# Fitting a Minibinder to a Charged Surface

How does a small helical protein hold on to a surface where arginines and lysines mingle with exposed backbone and a few nonpolar side chains? Charged groups are comfortable in water, so an interface must repay the cost of taking that water away. This is the problem posed by our target, an NTF2 fold immunity protein domain-containing protein from Pseudomonas entomophila.

Target sequence: MSAVDTLKGFLEAMLAWEVSLNSKKRSSDYKENSDSRDQINKGARKELAAIFDKFLTERAVAGLGKAKMDALGTGRPPEYEQEILADTLTPEGKGMSVETLRDKGLKQRLKYVFVESPEGPRLNELYIFRGEQVGWARRSSV

Starting 66-residue binder: SPEARQVAAQLLELARIDPARRPFALDLYRQFRKLVRDEPGDNPEILYGFRREVVDLQAEYRESQQ

Folding the sequences together gives this model.
């Protein structure tokens, strides 16, 4: 399974998670009942943990994943609606990297860095392009 | 809203203090102003995305000063 196929699966899972939680955040249960809100958030964190267990390295779970888990942020338009630039797939370190474009809402160019594992490529680092002078800056959260 | 005004002010301050990231901070400011204009009122999902970027740009600036 290529890094591009892995990234596609990751972005699809995260998008579904984001859209679902965003919808729940607008419900009366979430807005008006703190017990319901806590249960919805607990479920959302459990879903993220399952996604991260499948797609991230242990290092990335502890950093990139934990930051997302803590925040539970969801965007509108969705932040995981991204175009994979398959022609940017290239060796990086002991693995592969591939770029995406987010062209709705905040316009961003991102780089996903994967390492090899017995289960296939796993996301280890994420970068955002800050222009030619700065180059790629490491992101703290997925 | 006060939160939206804070985001706008933070982006402009970043543009002022960080020449390397100024074009990105100004572009984000322009995008923010357009989105707030097109969707007036309180919109936490829009603010979240820009707040996330402000936090990252602030951290990058601090690291660049070390």
């Amino acid at each position: 399974m290529s890094a591009v196929d892995t990234l596609k699966g990751f972005l699809e899972a995260m998008l579904a998670w984001e859209v679902s939680l965003n919808s729940k955040k607008r419900s009366s249960d979430y807005k008006e009942n703190s017990d319901s809100r806590d249960q919805i958030n607990k479920g959302a964190r459990k879903e993220l943990a399952a996604i991260f267990d499948k797609f991230l390295t242990e290092r990335a779970v502890a950093g990139l994943g934990k930051a997302k888990m803590d925040a539970l942020g969801t965007g509108r338009p969705p932040e995981y609606e991204q175009e994979i630039l398959a022609d940017t797939l290239t060796p990086e370190g002991k693995g592969m990297s591939v770029e995406t474009l987010r062209d709705k809402g905040l316009k961003q160019r991102l780089k996903y860095v994967f390492v090899e594992s017995p289960e296939g490529p796993r996301l280890n680092e994420l970068y955002i392009f800050r222009g030619e002078q700065v180059g790629w800056a490491r992101r703290s959260s997925v | 809203s006060p939160e939206a005004r804070q985001v706008a002010a933070q982006l402009l301050e970043l543009a002022r203090i960080d020449p390397a990231r100024r074009p990105f901070a100004l572009d984000l400011y322009r995008q923010f102003r357009k989105l707030v204009r097109d969707e007036p009122g309180d919109n936490p999902e829009i603010l979240y995305g820009f707040r996330r970027e402000v936090v990252d740009l602030q951290a990058e600036y601090r690291e660049s000063q070390q």

Every structure and outcome here comes from computation, with nothing measured in a laboratory. Each variant is built on the best design so far, called the baseline, and compared with it. Residues belong to the binder unless marked as the target's.

## Ala20→Phe + Phe24→Tyr

Problem: What do Ala20→Phe + Phe24→Tyr do in helix 2?

Solution: They are predicted to boost binding greatly and become the baseline. Tyr24 still rests against target Arg130, and its hydroxyl allows a new hydrogen bond there. Phe20 keeps alanine's contact with target Gln133, adds a backbone hydrogen bond to it and reaches target Val134. This variant alone cannot apportion the credit.

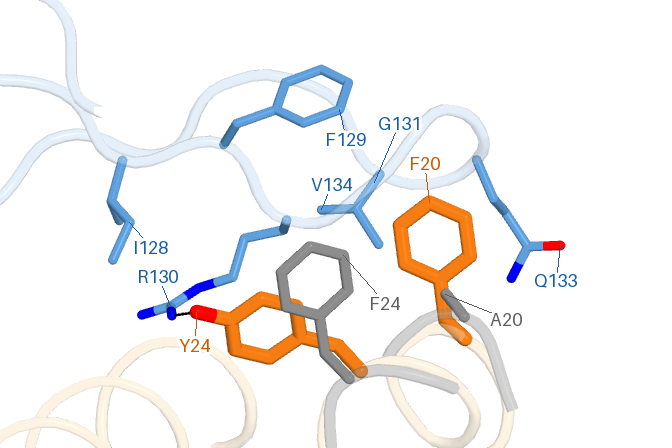
Ala20→Phe + Phe24→Tyr near target Arg130, Gln133 and Val134, with old side chains gray, new ones orange and target residues blue. In every panel, a dashed line is a polar contact in that particular model; a bond that most other predictions lack is treated as absent in the text.

## Phe50→Ile

Problem: Does exchanging a ring for a branched chain, Phe50→Ile, matter in helix 3?

Solution: The substitution is predicted to be harmless, and the baseline stays. Both side chains lie against target Leu106, suggesting that this nonpolar contact needs no aromatic ring.

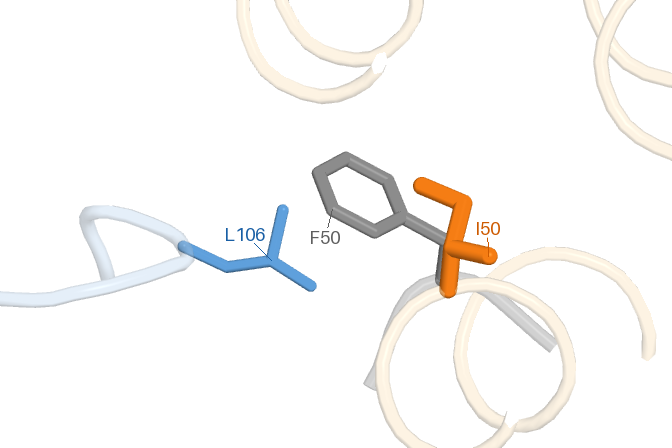
Phe50→Ile beside target Leu106.

## Glu45→Met + Phe50→Tyr

Problem: How does helix 3 take Glu45→Met + Phe50→Tyr?

Solution: The pair is predicted to diminish binding and is dropped. Met45 lies against target Asn22, Arg26 and Gly75, giving up glutamate's packing with target Arg76, which also loses its salt bridge to binder Glu39. Tyr50 still touches target Leu106. Either removing an acid near arginines or adding a hydroxyl near leucine could be responsible.

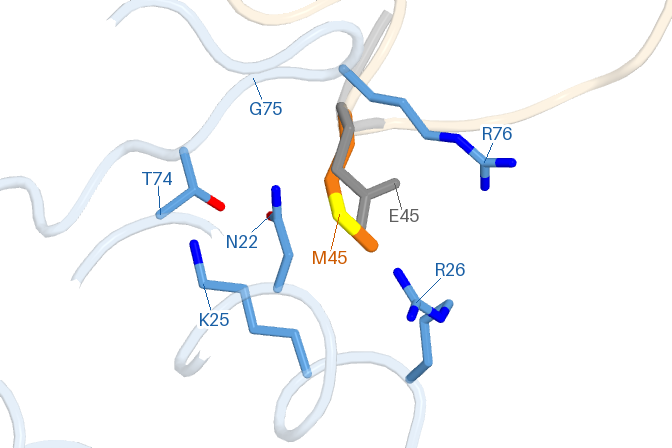
Glu45→Met among target Asn22, Arg26, Gly75 and Arg76.

## Leu35→Met + Glu45→Ile + Tyr48→Leu + Glu60→Val

Problem: What follows from Leu35→Met + Glu45→Ile + Tyr48→Leu + Glu60→Val, across helices 2 and 3?

Solution: This set is predicted to be very harmful and is discarded. The variant cannot be placed reliably, so its contacts are unknown. In the baseline, Tyr48 hydrogen-bonds to target Lys68 and Glu60 pairs with target Arg130, interactions that hydrocarbon side chains cannot reproduce.

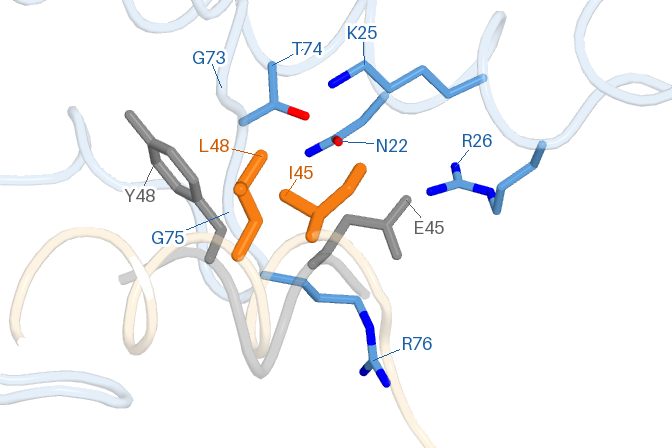
Glu45→Ile + Tyr48→Leu, laid onto the baseline's pose, near target Arg26, Gly73, Thr74 and Arg76.

## Glu53→Ile

Problem: What does Glu53→Ile do midway along helix 3?

Solution: It is predicted to diminish binding, so Glu53 stays. Isoleucine touches target Leu106 but forfeits a hydrogen bond to target Gln108 and a salt bridge to target Arg130. Asp56 also loses its bridge to target Arg139. The nonpolar contact apparently cannot repay these losses.

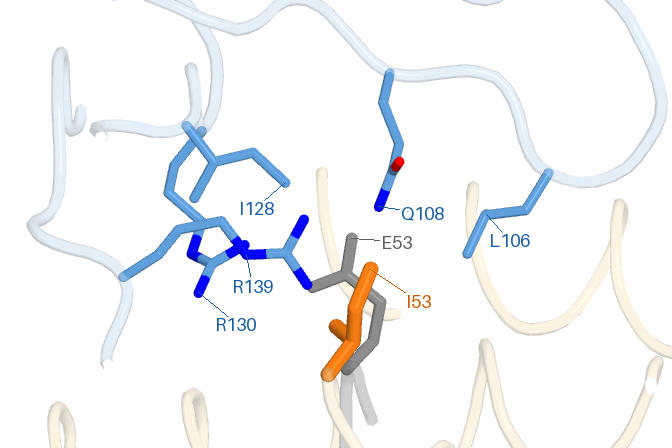
Glu53→Ile among target Leu106, Gln108, Arg130 and Arg139.

## Gly49→Glu

Problem: What happens when Gly49→Glu adds a side chain to helix 3?

Solution: The substitution is predicted to be helpful and enters the baseline. Glycine only grazes target Leu106, whereas glutamate meets target Gly75 and forms a salt bridge with target Arg102, despite the like charge of target Glu79 nearby. Glu53 also regains a bridge to target Arg139. Charge pairing may contribute, as may glutamate's greater preference for helices.

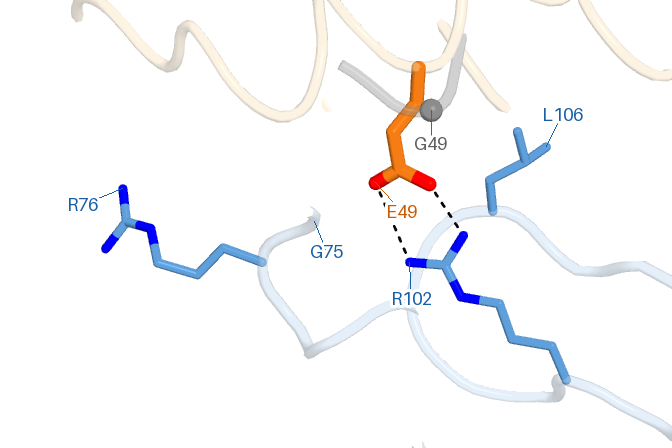
Gly49→Glu near target Gly75, Arg102 and Leu106.

## Pro19→Val + Leu35→Met + Glu49→Thr + Glu53→His

Problem: How do Pro19→Val + Leu35→Met + Glu49→Thr + Glu53→His fare in helices 2 and 3?

Solution: Together they are predicted to be harmful, and none is kept. Thr49 loses the salt bridge to target Arg102. His53 hydrogen-bonds to target Gln108 and Arg130 but lacks glutamate's bridges. Met35 and Thr49 reach target Leu106, while Val19 finds no lasting partner. Lost charge pairing is a plausible cause.

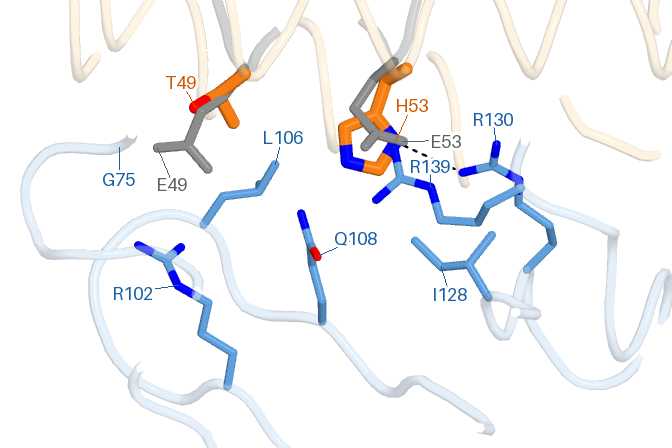
Glu49→Thr + Glu53→His near target Arg102, Leu106, Gln108 and Arg130.

## Gln31→Met + Glu60→Leu

Problem: Suppose helices 2 and 3 receive Gln31→Met + Glu60→Leu. What then?

Solution: The pair is predicted to diminish binding sharply, leaving the baseline in place. Met31 trades a hydrogen bond with the backbone of target Lys107 for contact with target Leu106. Leu60 still touches target Ala137 but cannot form a salt bridge with target Arg130. Either polar loss could matter.

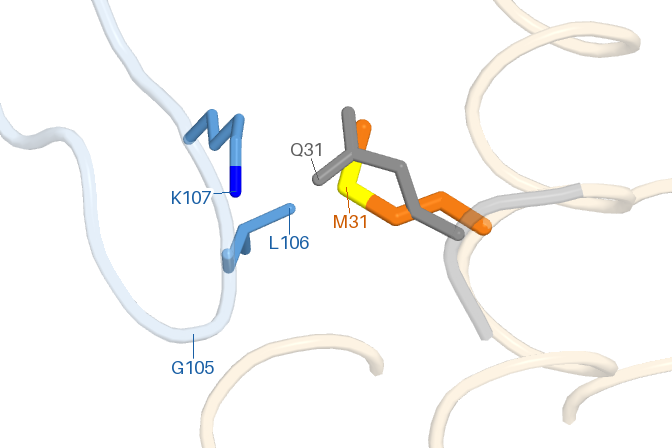
Gln31→Met beside target Gly105, Leu106 and Lys107.

## Leu12→Gln

Problem: Does Leu12→Gln in helix 1 change anything?

Solution: It is predicted to leave binding about the same and is not adopted. Neither residue engages the target consistently, which probably explains the indifference.

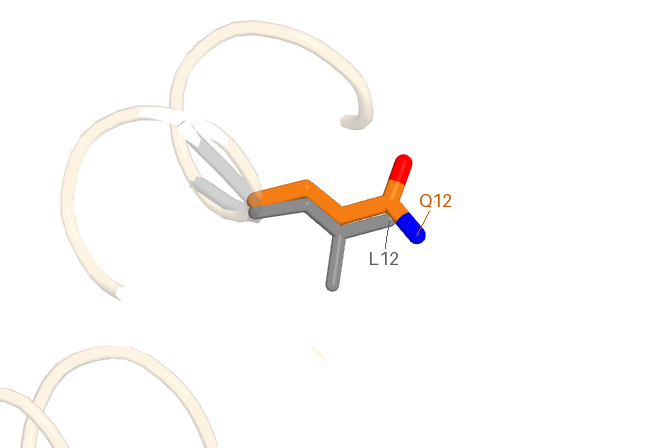
Leu12→Gln, with no target residue close enough to draw.

## Phe20→Leu + Glu49→Gln + Arg52→Trp + Glu60→Val

Problem: Where do Phe20→Leu + Glu49→Gln + Arg52→Trp + Glu60→Val, in helices 2 and 3, lead?

Solution: The variant is predicted to be severely harmful and is set aside. Trp52 still touches target Ser141 but loses arginine's salt bridge to target Glu79 and its hydrogen bonds to the backbone of target Ser141 and Val142. Gln49 holds target Arg102 by a hydrogen bond in place of a salt bridge, and positions 53 and 60 lose their bridges. Leu20 preserves phenylalanine's packing. The damage may be spread across this polar network.

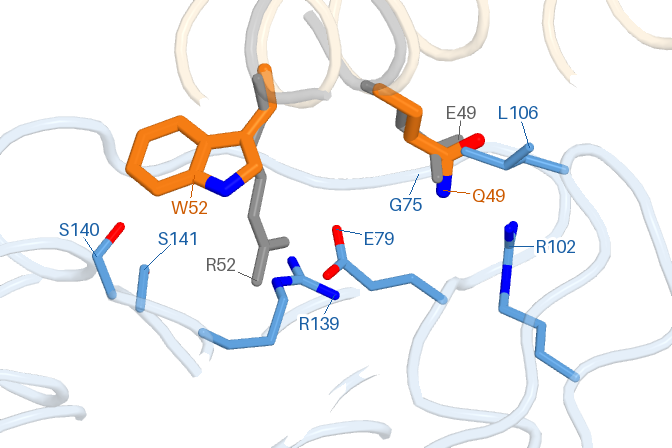
Glu49→Gln + Arg52→Trp near target Glu79, Arg102 and Ser141.

## Glu39→Asn

Problem: How does the loop between helices 2 and 3 respond to Glu39→Asn?

Solution: The change is predicted to be harmless, though the baseline keeps Glu39. The salt bridge to target Arg76 disappears, so that pairing seems to contribute little, as is common where water competes for the charges.

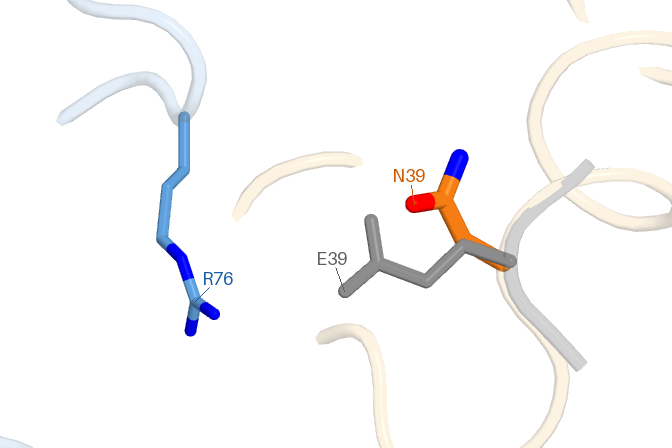
Glu39→Asn beside target Arg76.

## Phe20→Ala + Glu39→Asn

Problem: What if that loop substitution comes with a reversal in helix 2, as Phe20→Ala + Glu39→Asn?

Solution: Predicted binding is essentially unchanged, and the baseline stands. Ala20 retains only packing against target Gln133, and Asn39 merely brushes target Arg76. Since the ring at position 20 appears dispensable, Tyr24 probably supplies most of the first variant's gain.

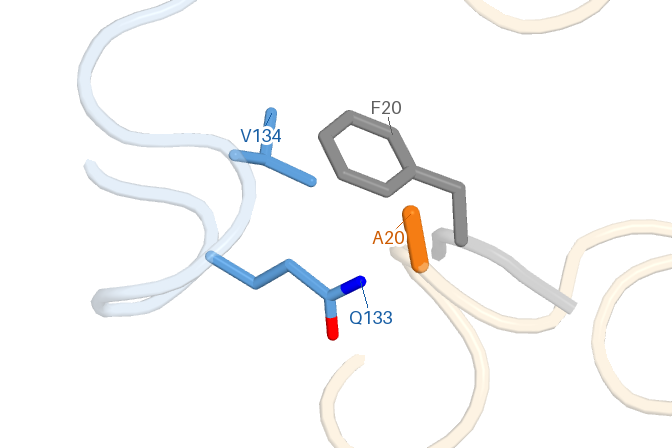
Phe20→Ala beside target Gln133 and Val134.

## Glu49→Gln + Asp56→Glu

Problem: What is the net effect of Glu49→Gln + Asp56→Glu in helix 3?

Solution: The pair is predicted to be neutral and is not carried forward. Gln49 loses the bridge to target Arg102. The longer Glu56 keeps aspartate's partners, target Arg139 and Ser140, and also reaches target Arg130. Gain may offset loss, or position 49 may benefit mainly from no longer being glycine.

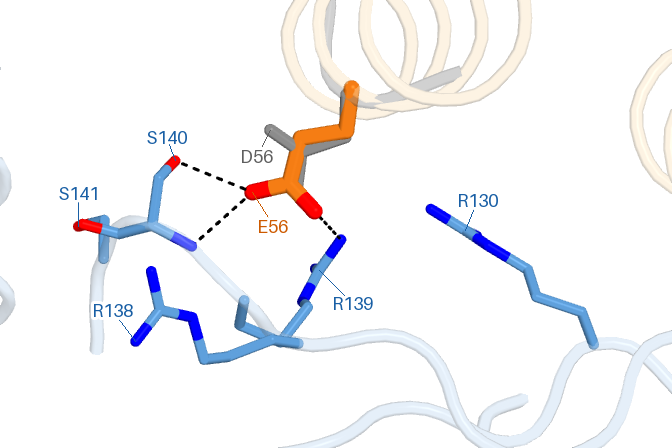
Asp56→Glu near target Arg130, Arg139 and Ser140.

## Phe20→Ala + Ala25→Val + Gly41→Asp + Asn43→Glu

Problem: What comes of Phe20→Ala + Ala25→Val + Gly41→Asp + Asn43→Glu, spanning helix 2, the loop and the start of helix 3?

Solution: The combination is predicted to boost binding and becomes the baseline. Unlike glycine, Asp41 makes a backbone hydrogen bond to target Arg26. The unchanged Asp42 now forms salt bridges with target Arg26 and Arg76, while Glu39 releases the latter. Ala20 hardly meets the target, and Val25 and Glu43 have no stable contacts with it. A repositioned loop may explain the gain, but no substitution is isolated.

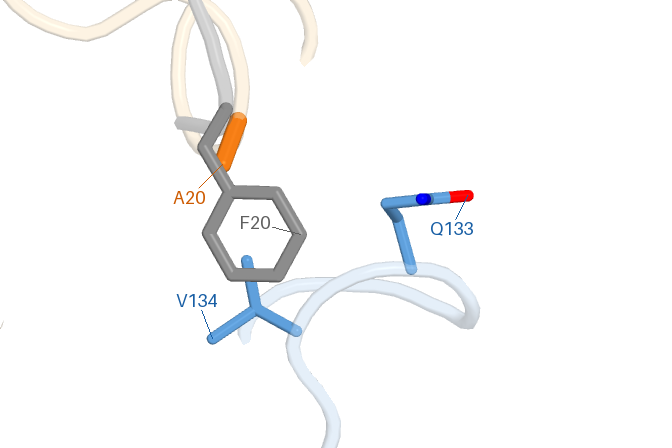
Phe20→Ala near target Gln133 and Val134.

## Arg52→Leu + Glu60→Lys

Problem: How does helix 3 fare with Arg52→Leu + Glu60→Lys?

Solution: These substitutions are predicted to be harmful and are dropped. Leu52 touches target Ser141 without any of arginine's polar bonds. Lys60 cannot pair with target Arg130, which also loses its hydrogen bond to binder Tyr24. Both positions may share the blame.

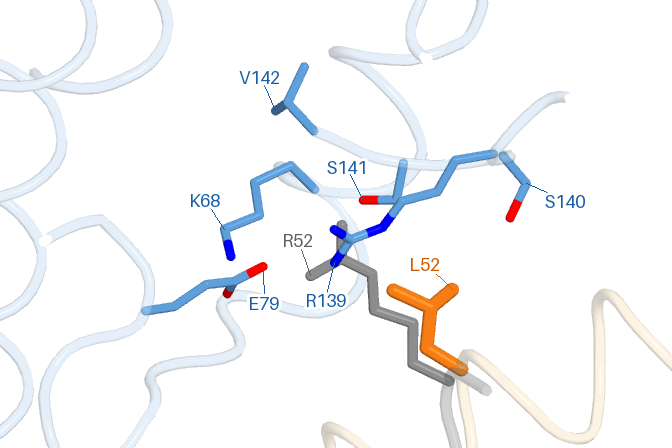
Arg52→Leu near target Glu79, Ser141 and Val142.

## Glu60→Arg

Problem: What does a lone charge reversal, Glu60→Arg, do?

Solution: It is predicted to diminish binding, so Glu60 remains. Arginine hydrogen-bonds to the backbone of target Arg138 but sits near that residue's positive charge. Target Arg130 loses its bonds to binder positions 24, 53 and 60, suggesting that Glu60 helps hold it in place for the others.

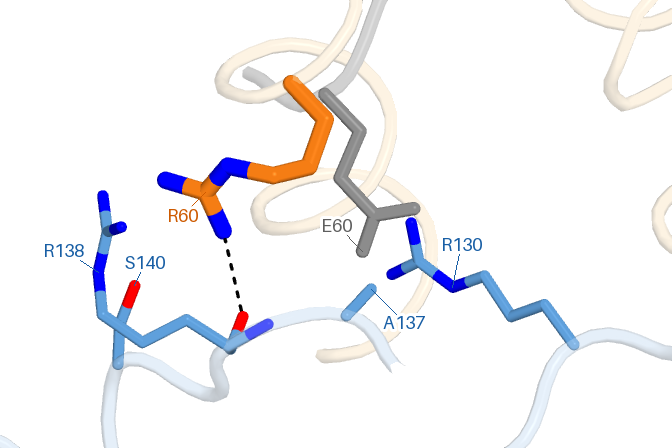
Glu60→Arg near target Arg130, Ala137 and Arg138.

## What does this target want?

The best design carries Phe24→Tyr + Ala25→Val + Gly41→Asp + Asn43→Glu + Gly49→Glu. It is predicted to bind far better than the start, with a confidently modelled interface.

Final sequence: SPEARQVAAQLLELARIDPARRPYVLDLYRQFRKLVRDEPDDEPEILYEFRREVVDLQAEYRESQQ

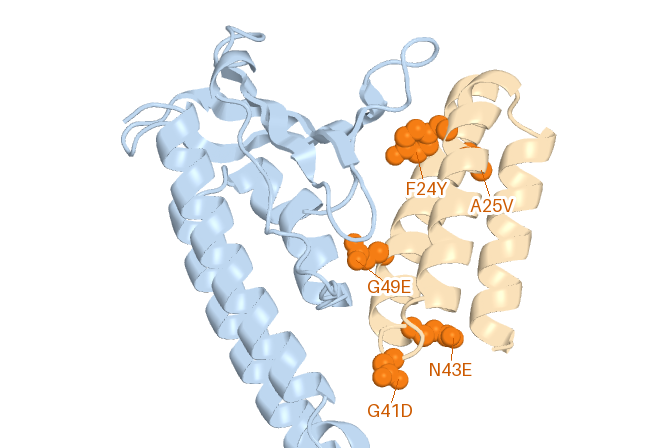
The final complex, with the target pale blue, the binder pale orange and side chains that differ from the start as orange spheres.

The predictions favor an acidic face on helix 3 that matches the target's arginines. Glu53 and Glu60 have the clearest support, and together with the hydroxyl-bearing Tyr24 of helix 2 they hold target Arg130. Glu49 pairs with target Arg102 and Asp56 with target Arg139, while Glu45 and the loop's Asp42 engage target Arg26 and Arg76.

They also favor keeping Arg52 for target Glu79 and the nearby backbone, and hydrogen-bonding side chains at Gln31 and Tyr48, although this evidence comes only from combined substitutions. At position 50, either phenylalanine or isoleucine suits target Leu106. Positions 12, 20 and 39 appear tolerant.

What should be avoided? The predictions disfavor positive charge at position 60 and, above all, exchanging well-paired polar side chains for hydrophobic ones.